A methionine on a β-strand marks this site on HemS, a hemin transport protein from Burkholderiales. Its flexible, nonpolar side chain lies near a tryptophan, and a lysine sits a few residues away. All structures and outcomes described here come from computer prediction, and no binding has been measured experimentally.

Target sequence: MQPLDKSCVLDLLKDAALEKVSIMAFVGNAGMIQIHSGPVHKIAVMGPWINILDARFNLHLREDHIASAWVVKKPTVDGLVTSVELFDAKGDTIVMFFGERKPGTHELCEWRNVVERVAREGELCAA

Starting sequence of the 91-residue minibinder: GRYSLEDGEAAVLFEEDLKATLLVKNGKLTITLTRKLEDGSVETASKTFDAEEFFEKRFPDSEDPDMDILFFLDNVADAFKAGEFEDYLNQ

The two are predicted to dock like this:
């Protein structure tokens, strides 16, 4: 697991939208998981809210509720899969982001590239 | 209860150098759209309302003020880009 500065989450979503990277977003709890798959087009910020405002995908994320963010590399039968995982102050998962993929396929190179670029830029800003 | 009428500001920043602002001050509510174009010029549109009347008309049964404002300003921004700013706000 590699730490990601939480301020990079907005940059990640903006870059994924700008580069038309199709993503998967996993949100859930002990009783359910909601999965959205597709590109992201409209990112907007209102105070502490980072917002996806696509016609069929609304996600409203409180940036100030993110206690930690992580880049996670997961070995799978289909190769390495990269996720970005956000956790609250209790250590519970807020959301997980992946590049869109089907079983039997490698992860999207454009997703891996965006994540690695955003993570690298975040490290360069750390003193 | 009713929507708060306290002075304040909400602003939404969009990816196209587009900003939508709702400002409440001295019982007035001003909506401003500002768009910076590629040539460096700035488009702007603004309209002022009585704050109490505006909130009662637009958000009479609000359960989540932040989301109501966000979705409203998103719709105003779409109308502004379509050249329909005044038409939308006069509804």
């Amino acid at each position: 697991m590699q730490p990601l500065d939480k301020s990079c989450v907005l940059d990640l979503l903006k870059d994924a939208a700008l580069e038309k990277v199709s993503i998967m977003a996993f949100v859930g709890n002990a009783g359910m998981i909601q999965i959205h798959s597709g590109p992201v087009h409209k990112i907007a910020v209102m105070g502490p809210w980072i917002n996806i405002l696509d016609a069929r995908f609304n996600l409203h994320l409180r940036e100030d509720h993110i206690a930690s963010a992580w880049v996670v590399k997961k070995p799978t039968v289909d190769g390495l899969v990269t996720s970005v995982e956000l956790f609250d102050a209790k250590g519970d998962t807020i959301v997980m982001f992946f590049g869109e993929r089907k079983p039997g396929t490698h992860e999207l190179c454009e997703w891996r590239n965006v994540v690695e670029r955003v993570a690298r830029e975040g490290e360069l800003c750390a003193a | 209860g009713r929507y708060s009428l306290e002075d304040g500001e909400a602003a939404v920043l969009f990816e196209e150098d587009l900003k939508a602002t709702l400002l409440v001050k001295n019982g007035k509510l001003t909506i401003t759209l500002t768009r910076k174009l590629e040539d460096g010029s700035v488009e702007t549109a603004s309209k002022t309302f009585d704050a109490e009347e505006f909130f009662e008309k637009r958000f009479p049964d609000s359960e989540d003020p932040d989301m109501d404002i966000l979705f409203f300003l998103d719709n105003v921004a779409d109308a502004f880009k379509a050249g329909e700013f005044e038409d939308y706000l006069n509804q």

The binder meets the site with its first strand and second helix. On the strand, L13 makes a backbone hydrogen bond to target V45. From the helix, D66 and L70 rest against the methionine, target M46, while D74 and D78 form salt bridges with target K42. Every replacement is made in the binder, and each variant is built on and compared with the running best.

## Variant 1: positions 14 and 72

F14→Y with F72→L ranks better, and both are carried forward. F14 lay against target K42 and A44, whereas Y14 leans on target K14 and makes a backbone hydrogen bond to target I43. The pose shifts: V12 takes over the bond to target V45, L13 covers target A44, and A11 meets target M46. The new strand pairing may explain the gain, but L72, although it makes no lasting target contact, could also contribute.

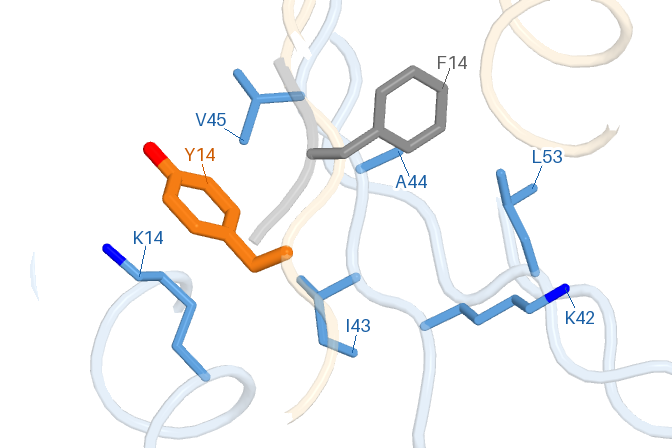
F14→Y near target K14, K42, I43 and A44, with the old side chain gray, the new one orange and target residues blue. Only one of the repeated predictions is pictured each time, with dashes for its possible hydrogen bonds; the text counts only contacts that most of the models share.

## Variant 2: position 9

E9→R ranks far worse. The loop glutamate only grazed target G47, while arginine lies against target M46. Added contact is no guarantee of improvement, and a positive charge may be unwelcome beside this nonpolar side chain.

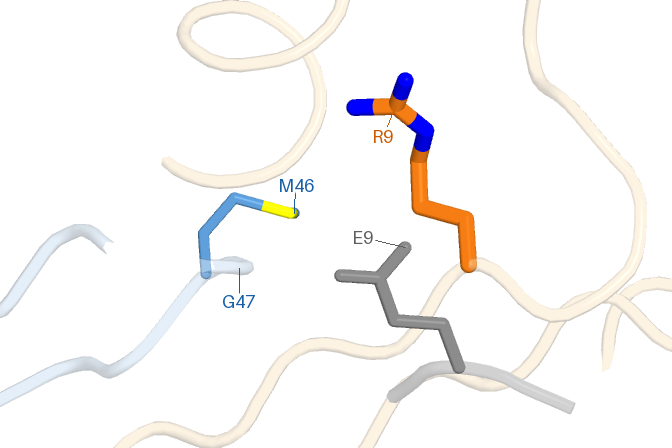
E9→R beside target M46 and G47.

## Variant 3: position 16

E16→S ranks better and joins the running best. This loop residue gives up a salt bridge with target K20 and now just brushes target L18 and H41. The contacts do not explain the gain, but the bridge appears dispensable here.

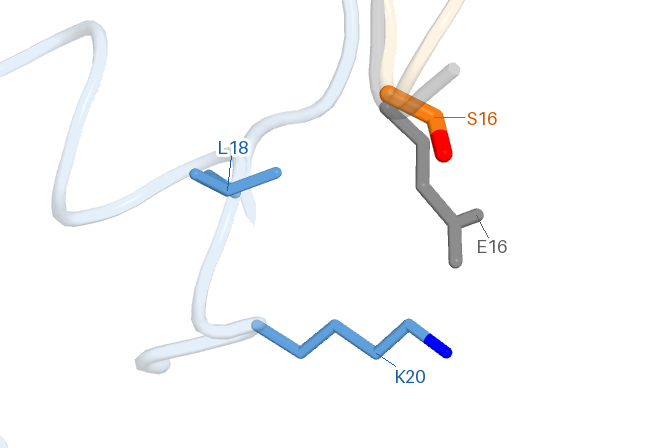
E16→S near target L18 and K20.

## Variant 4: positions 9, 16 and 74

Together, E9→K, S16→A and D74→N rank worse. K9 reaches target M46, and A16 settles against target L18. N74 trades the salt bridge with target K42 for hydrogen bonds to that lysine and the backbone of target L53. Given the arginine result, the positive charge at position 9 is a plausible but unproven cause.

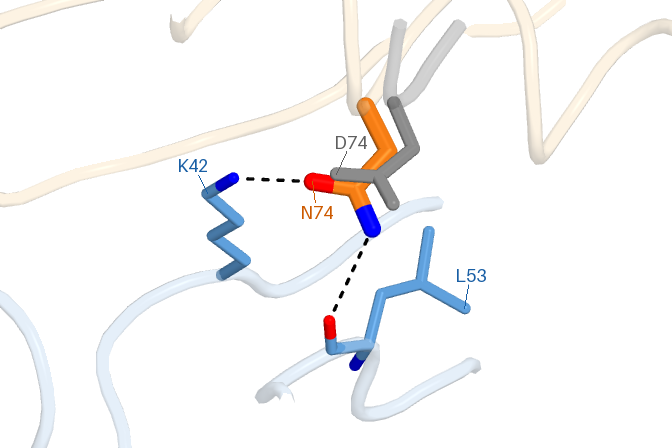
D74→N beside target K42 and L53.

## Variant 5: positions 14, 66 and 78

The combination of Y14→E, D66→F and D78→T ranks far worse. E14 keeps the backbone bond and adds a salt bridge with target K14, and F66 spreads from target M46 onto W49. T78, however, scarcely reaches target K42, the aspartate's former partner. Losing that charge pair, or the ring at position 14, may outweigh the additions.

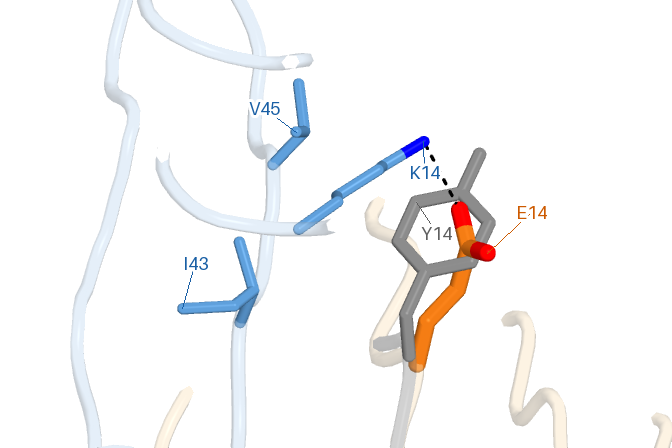
Y14→E with target K14, I43 and V45.

## Variant 6: positions 4 and 13

S4→W with L13→Y ranks worse. Serine lightly touched target M46, but tryptophan finds no steady partner. Y13 leaves target A44 for K42 and L53, perhaps because the space over the alanine suits leucine more than a long, rigid ring.

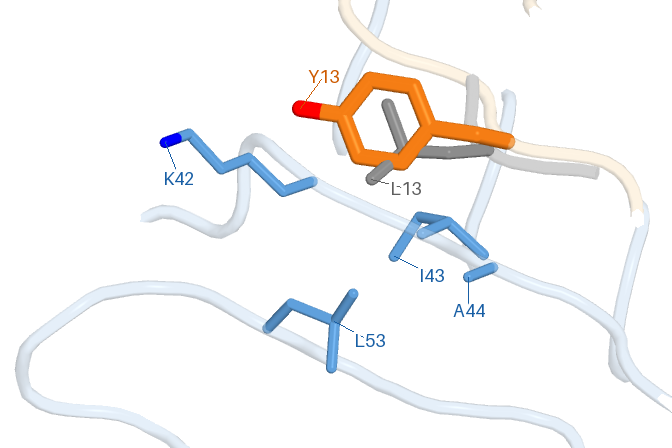
L13→Y among target K42, I43, A44 and L53.

## Variant 7: positions 12 and 74

Pairing V12→E with D74→S ranks better, giving a new running best. E12 keeps the backbone bond to target V45. Compact S74 exchanges a salt bridge for hydrogen bonds to target K42, including one involving the backbone. L13 gains contact with that lysine, E15 meets target H41, and binder K81 is no longer close to the like charge of K42. The fit around the lysine seems improved, though neither replacement can be credited alone.

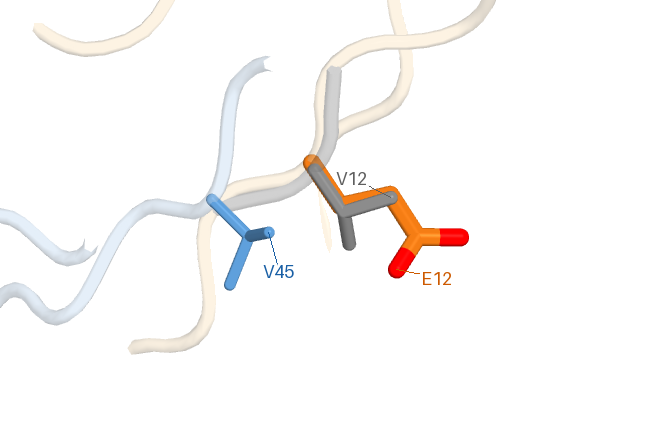
V12→E beside target V45.

## Variant 8: positions 21 and 42

T21→E with V42→T ranks about the same and is not kept. These binder residues, on the second and fourth strands, have no steady target contact before or after.

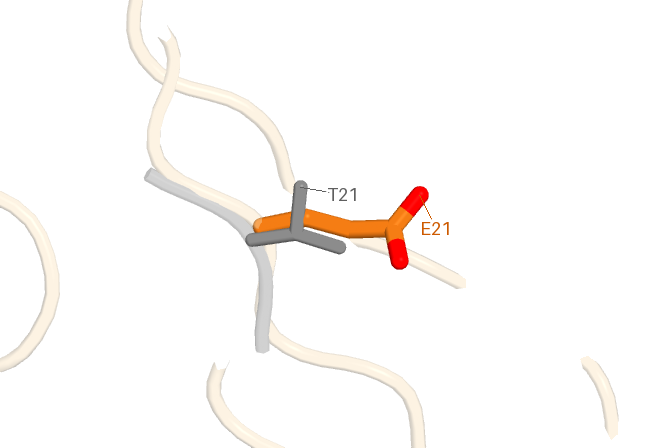
T21→E, with no target residue close enough to show.

## Variant 9: positions 14, 55 and 78

With Y14→F, F55→L and D78→Y, the design ranks far worse. F14 preserves the tyrosine's contacts, and position 55, in the first helix, stays clear of the target. Y78 abandons the salt bridge with target K42, and L13 loses target K42 and A44. Removal of the acid is again a likely contributor.

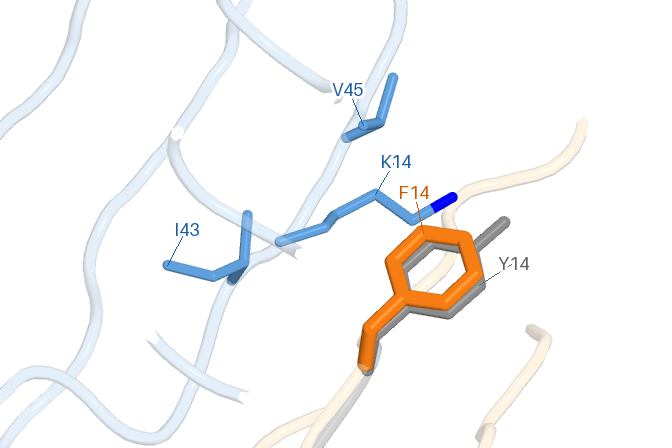
Y14→F with target K14, I43 and V45.

## Variant 10: positions 12 and 78

E12→A with D78→R ranks far worse. A12 retains the backbone bond to target V45, but R78 makes no lasting contact, as might be expected when a positive residue replaces a lysine's acidic partner. L13 also loses target K42, and E15 loses target H41.

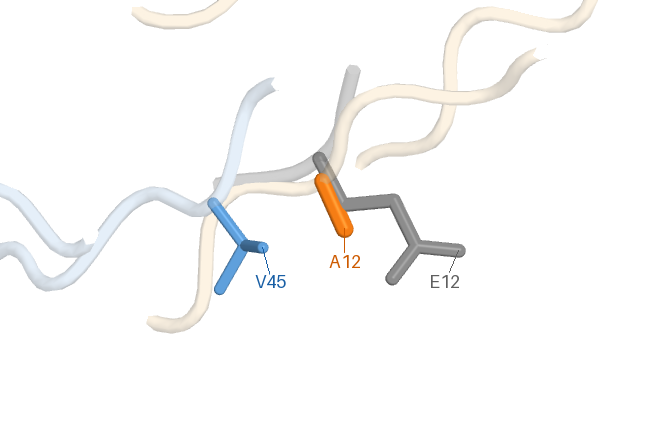
E12→A beside target V45.

## Variant 11: positions 5 and 73

L5→F and L73→M leave the ranking essentially unchanged and are set aside. F5, in a loop, presses on target M46 where leucine only skimmed it, while helix position 73 loses a faint contact with target A44. These peripheral changes may be unimportant or may cancel.

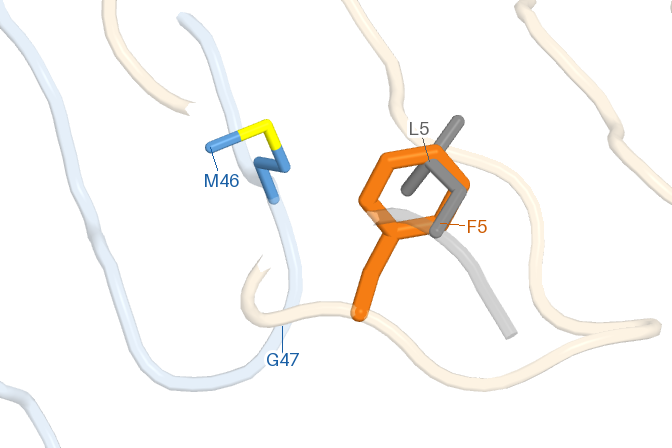
L5→F near target M46 and G47, with the old binder laid onto the new pose.

## Variant 12: position 12

On its own, E12→I ranks far worse. The strand slips by one residue: A11 takes the backbone bond to target V45, L13 bonds to target I43, and I12 takes the place of L13 against target K42 and A44. A nonpolar side chain here probably competes for that surface, whereas glutamate, which is costly to bury, may help hold the strand in register.

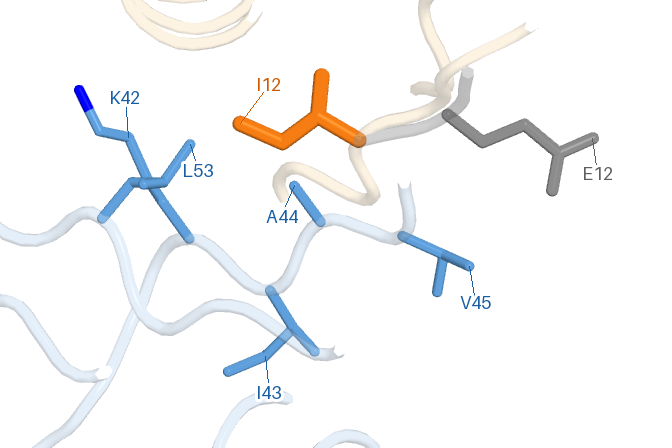
E12→I alongside target K42, I43, A44, V45 and L53.

## Variant 13: positions 12 and 66

E12→R together with D66→R ranks worse. R12 still bonds through its backbone to target V45, and R66 still lies on target M46, but L13 loses target A44. Turning two acids into bases may be unfavorable at a site bordered by lysines, although no direct repulsion appears.

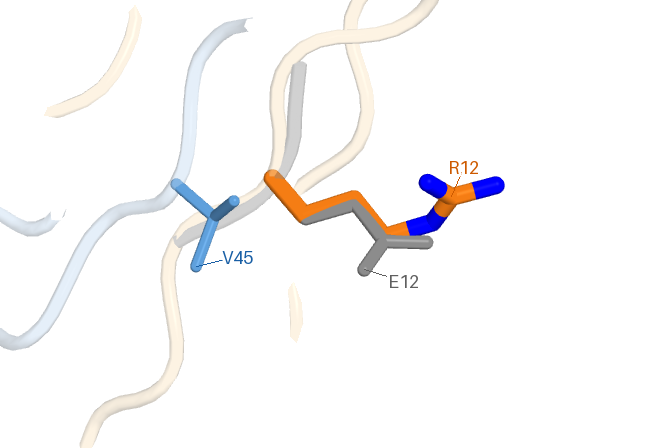
E12→R beside target V45.

## Variant 14: positions 11, 15 and 66

A11→G, E15→R and D66→M together rank far worse. Glycine lacks the methyl group that rested on target M46 and generally destabilizes strands. E15 lay against target H41 and K42, whereas R15 loses the histidine and brings a like charge to the lysine. M66 adds contact with target W49, which apparently cannot offset these likely costs.

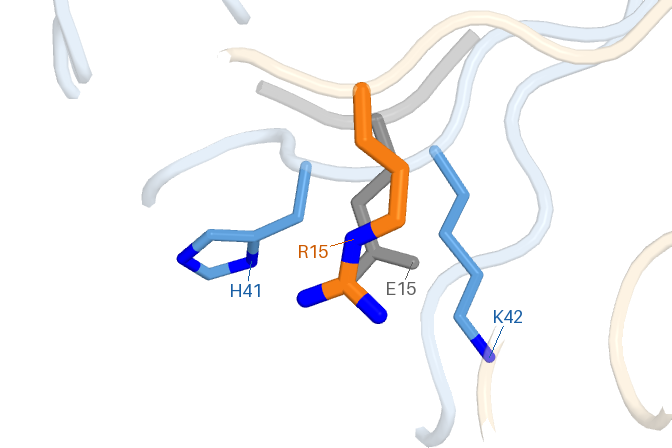
E15→R near target H41 and K42.

## Variant 15: position 21

T21→E alone ranks about level with the running best, which stands. Neither residue engages the target, consistent with the result of variant 8.

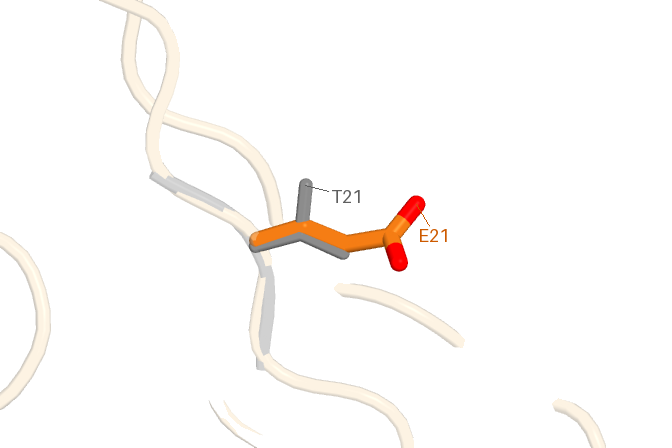
T21→E, with no target residue within drawing range.

## Variant 16: positions 12 and 74

The pair E12→V and S74→I ranks far worse. V12 maintains the backbone bond to target V45. I74 touches target L53 but gives up the hydrogen bonds to target K42, and binder K81 again approaches that lysine. An earlier running best also had V12, so the loss of a polar residue at 74 is a natural suspect, though valine may share responsibility.

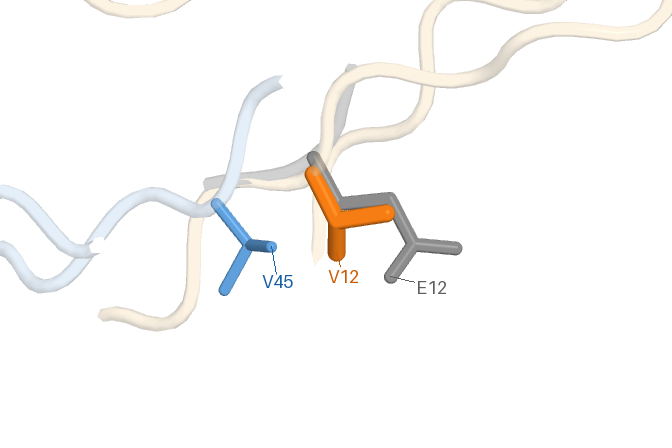
E12→V beside target V45.

## Variant 17: positions 10, 14 and 16

Combining A10→P, Y14→W and S16→E ranks better, and all three are kept. W14 retains the backbone bond to target I43 and extends its reach from target K14 to L10, A44 and V45. E16 restores the salt bridge with target K20, while loop residue P10, like the alanine, has no steady contact. Elsewhere, S4 meets target P48, L5 meets target M46, and D66 hydrogen-bonds to target W49. The broad indole ring is an appealing explanation, especially since serine previously outranked glutamate at 16, but its effect is not isolated.

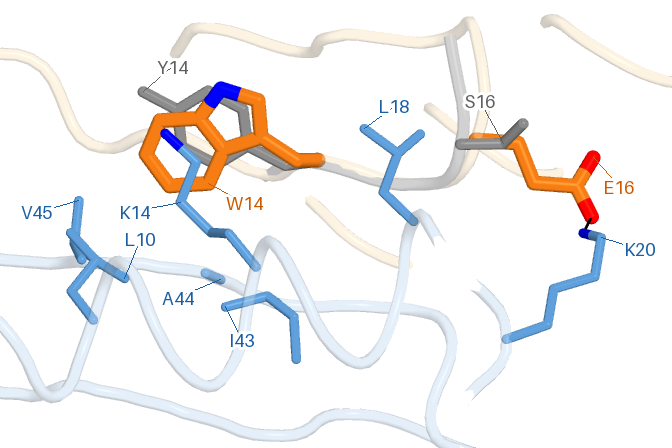
Y14→W and S16→E among target L10, K14, L18, K20, I43, A44 and V45.

## What the site favors

Variant 17 is the best overall. It ranks far better than the starting design, and its interface is predicted with confidence.

Final sequence: GRYSLEDGEPAELWEEDLKATLLVKNGKLTITLTRKLEDGSVETASKTFDAEEFFEKRFPDSEDPDMDILFLLSNVADAFKAGEFEDYLNQ

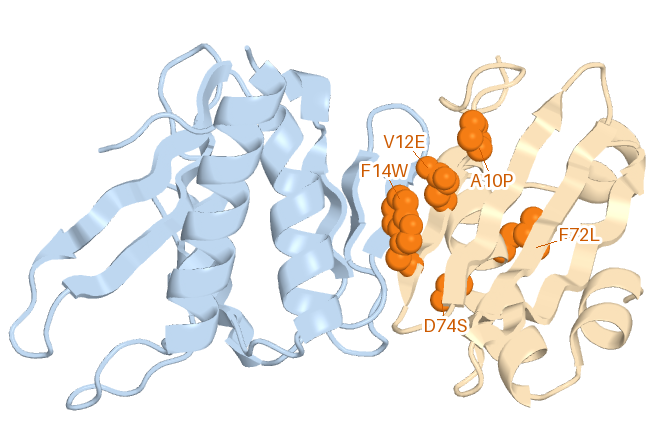
The whole final complex, with the target pale blue, the binder pale orange and side chains that differ from the start as orange spheres.

The predictions favor a binder strand paired with the target's, through backbone bonds from position 12 to target V45 and from position 14 to target I43. Along this strand they favor alanine at 11, glutamate at 12, leucine at 13 over target A44, and a large aromatic residue at 14 reaching target L10 and K14.

In the preferred model, binder L5, A11, D66, I69 and L70 surround target M46, with L70 also covering target N51 and L53. Target K42 is met by small, polar S74 and acidic D78, with E15 alongside. Every variant lacking D78 ranks far worse, although each carries other replacements too.

The clearest things to avoid are arginine at 9 and isoleucine at 12, each unfavorable by itself. With less certainty, the predictions also disfavor glycine at 11, tyrosine at 13, a nonpolar residue at 74, replacement of D66, and positive charges near target K42.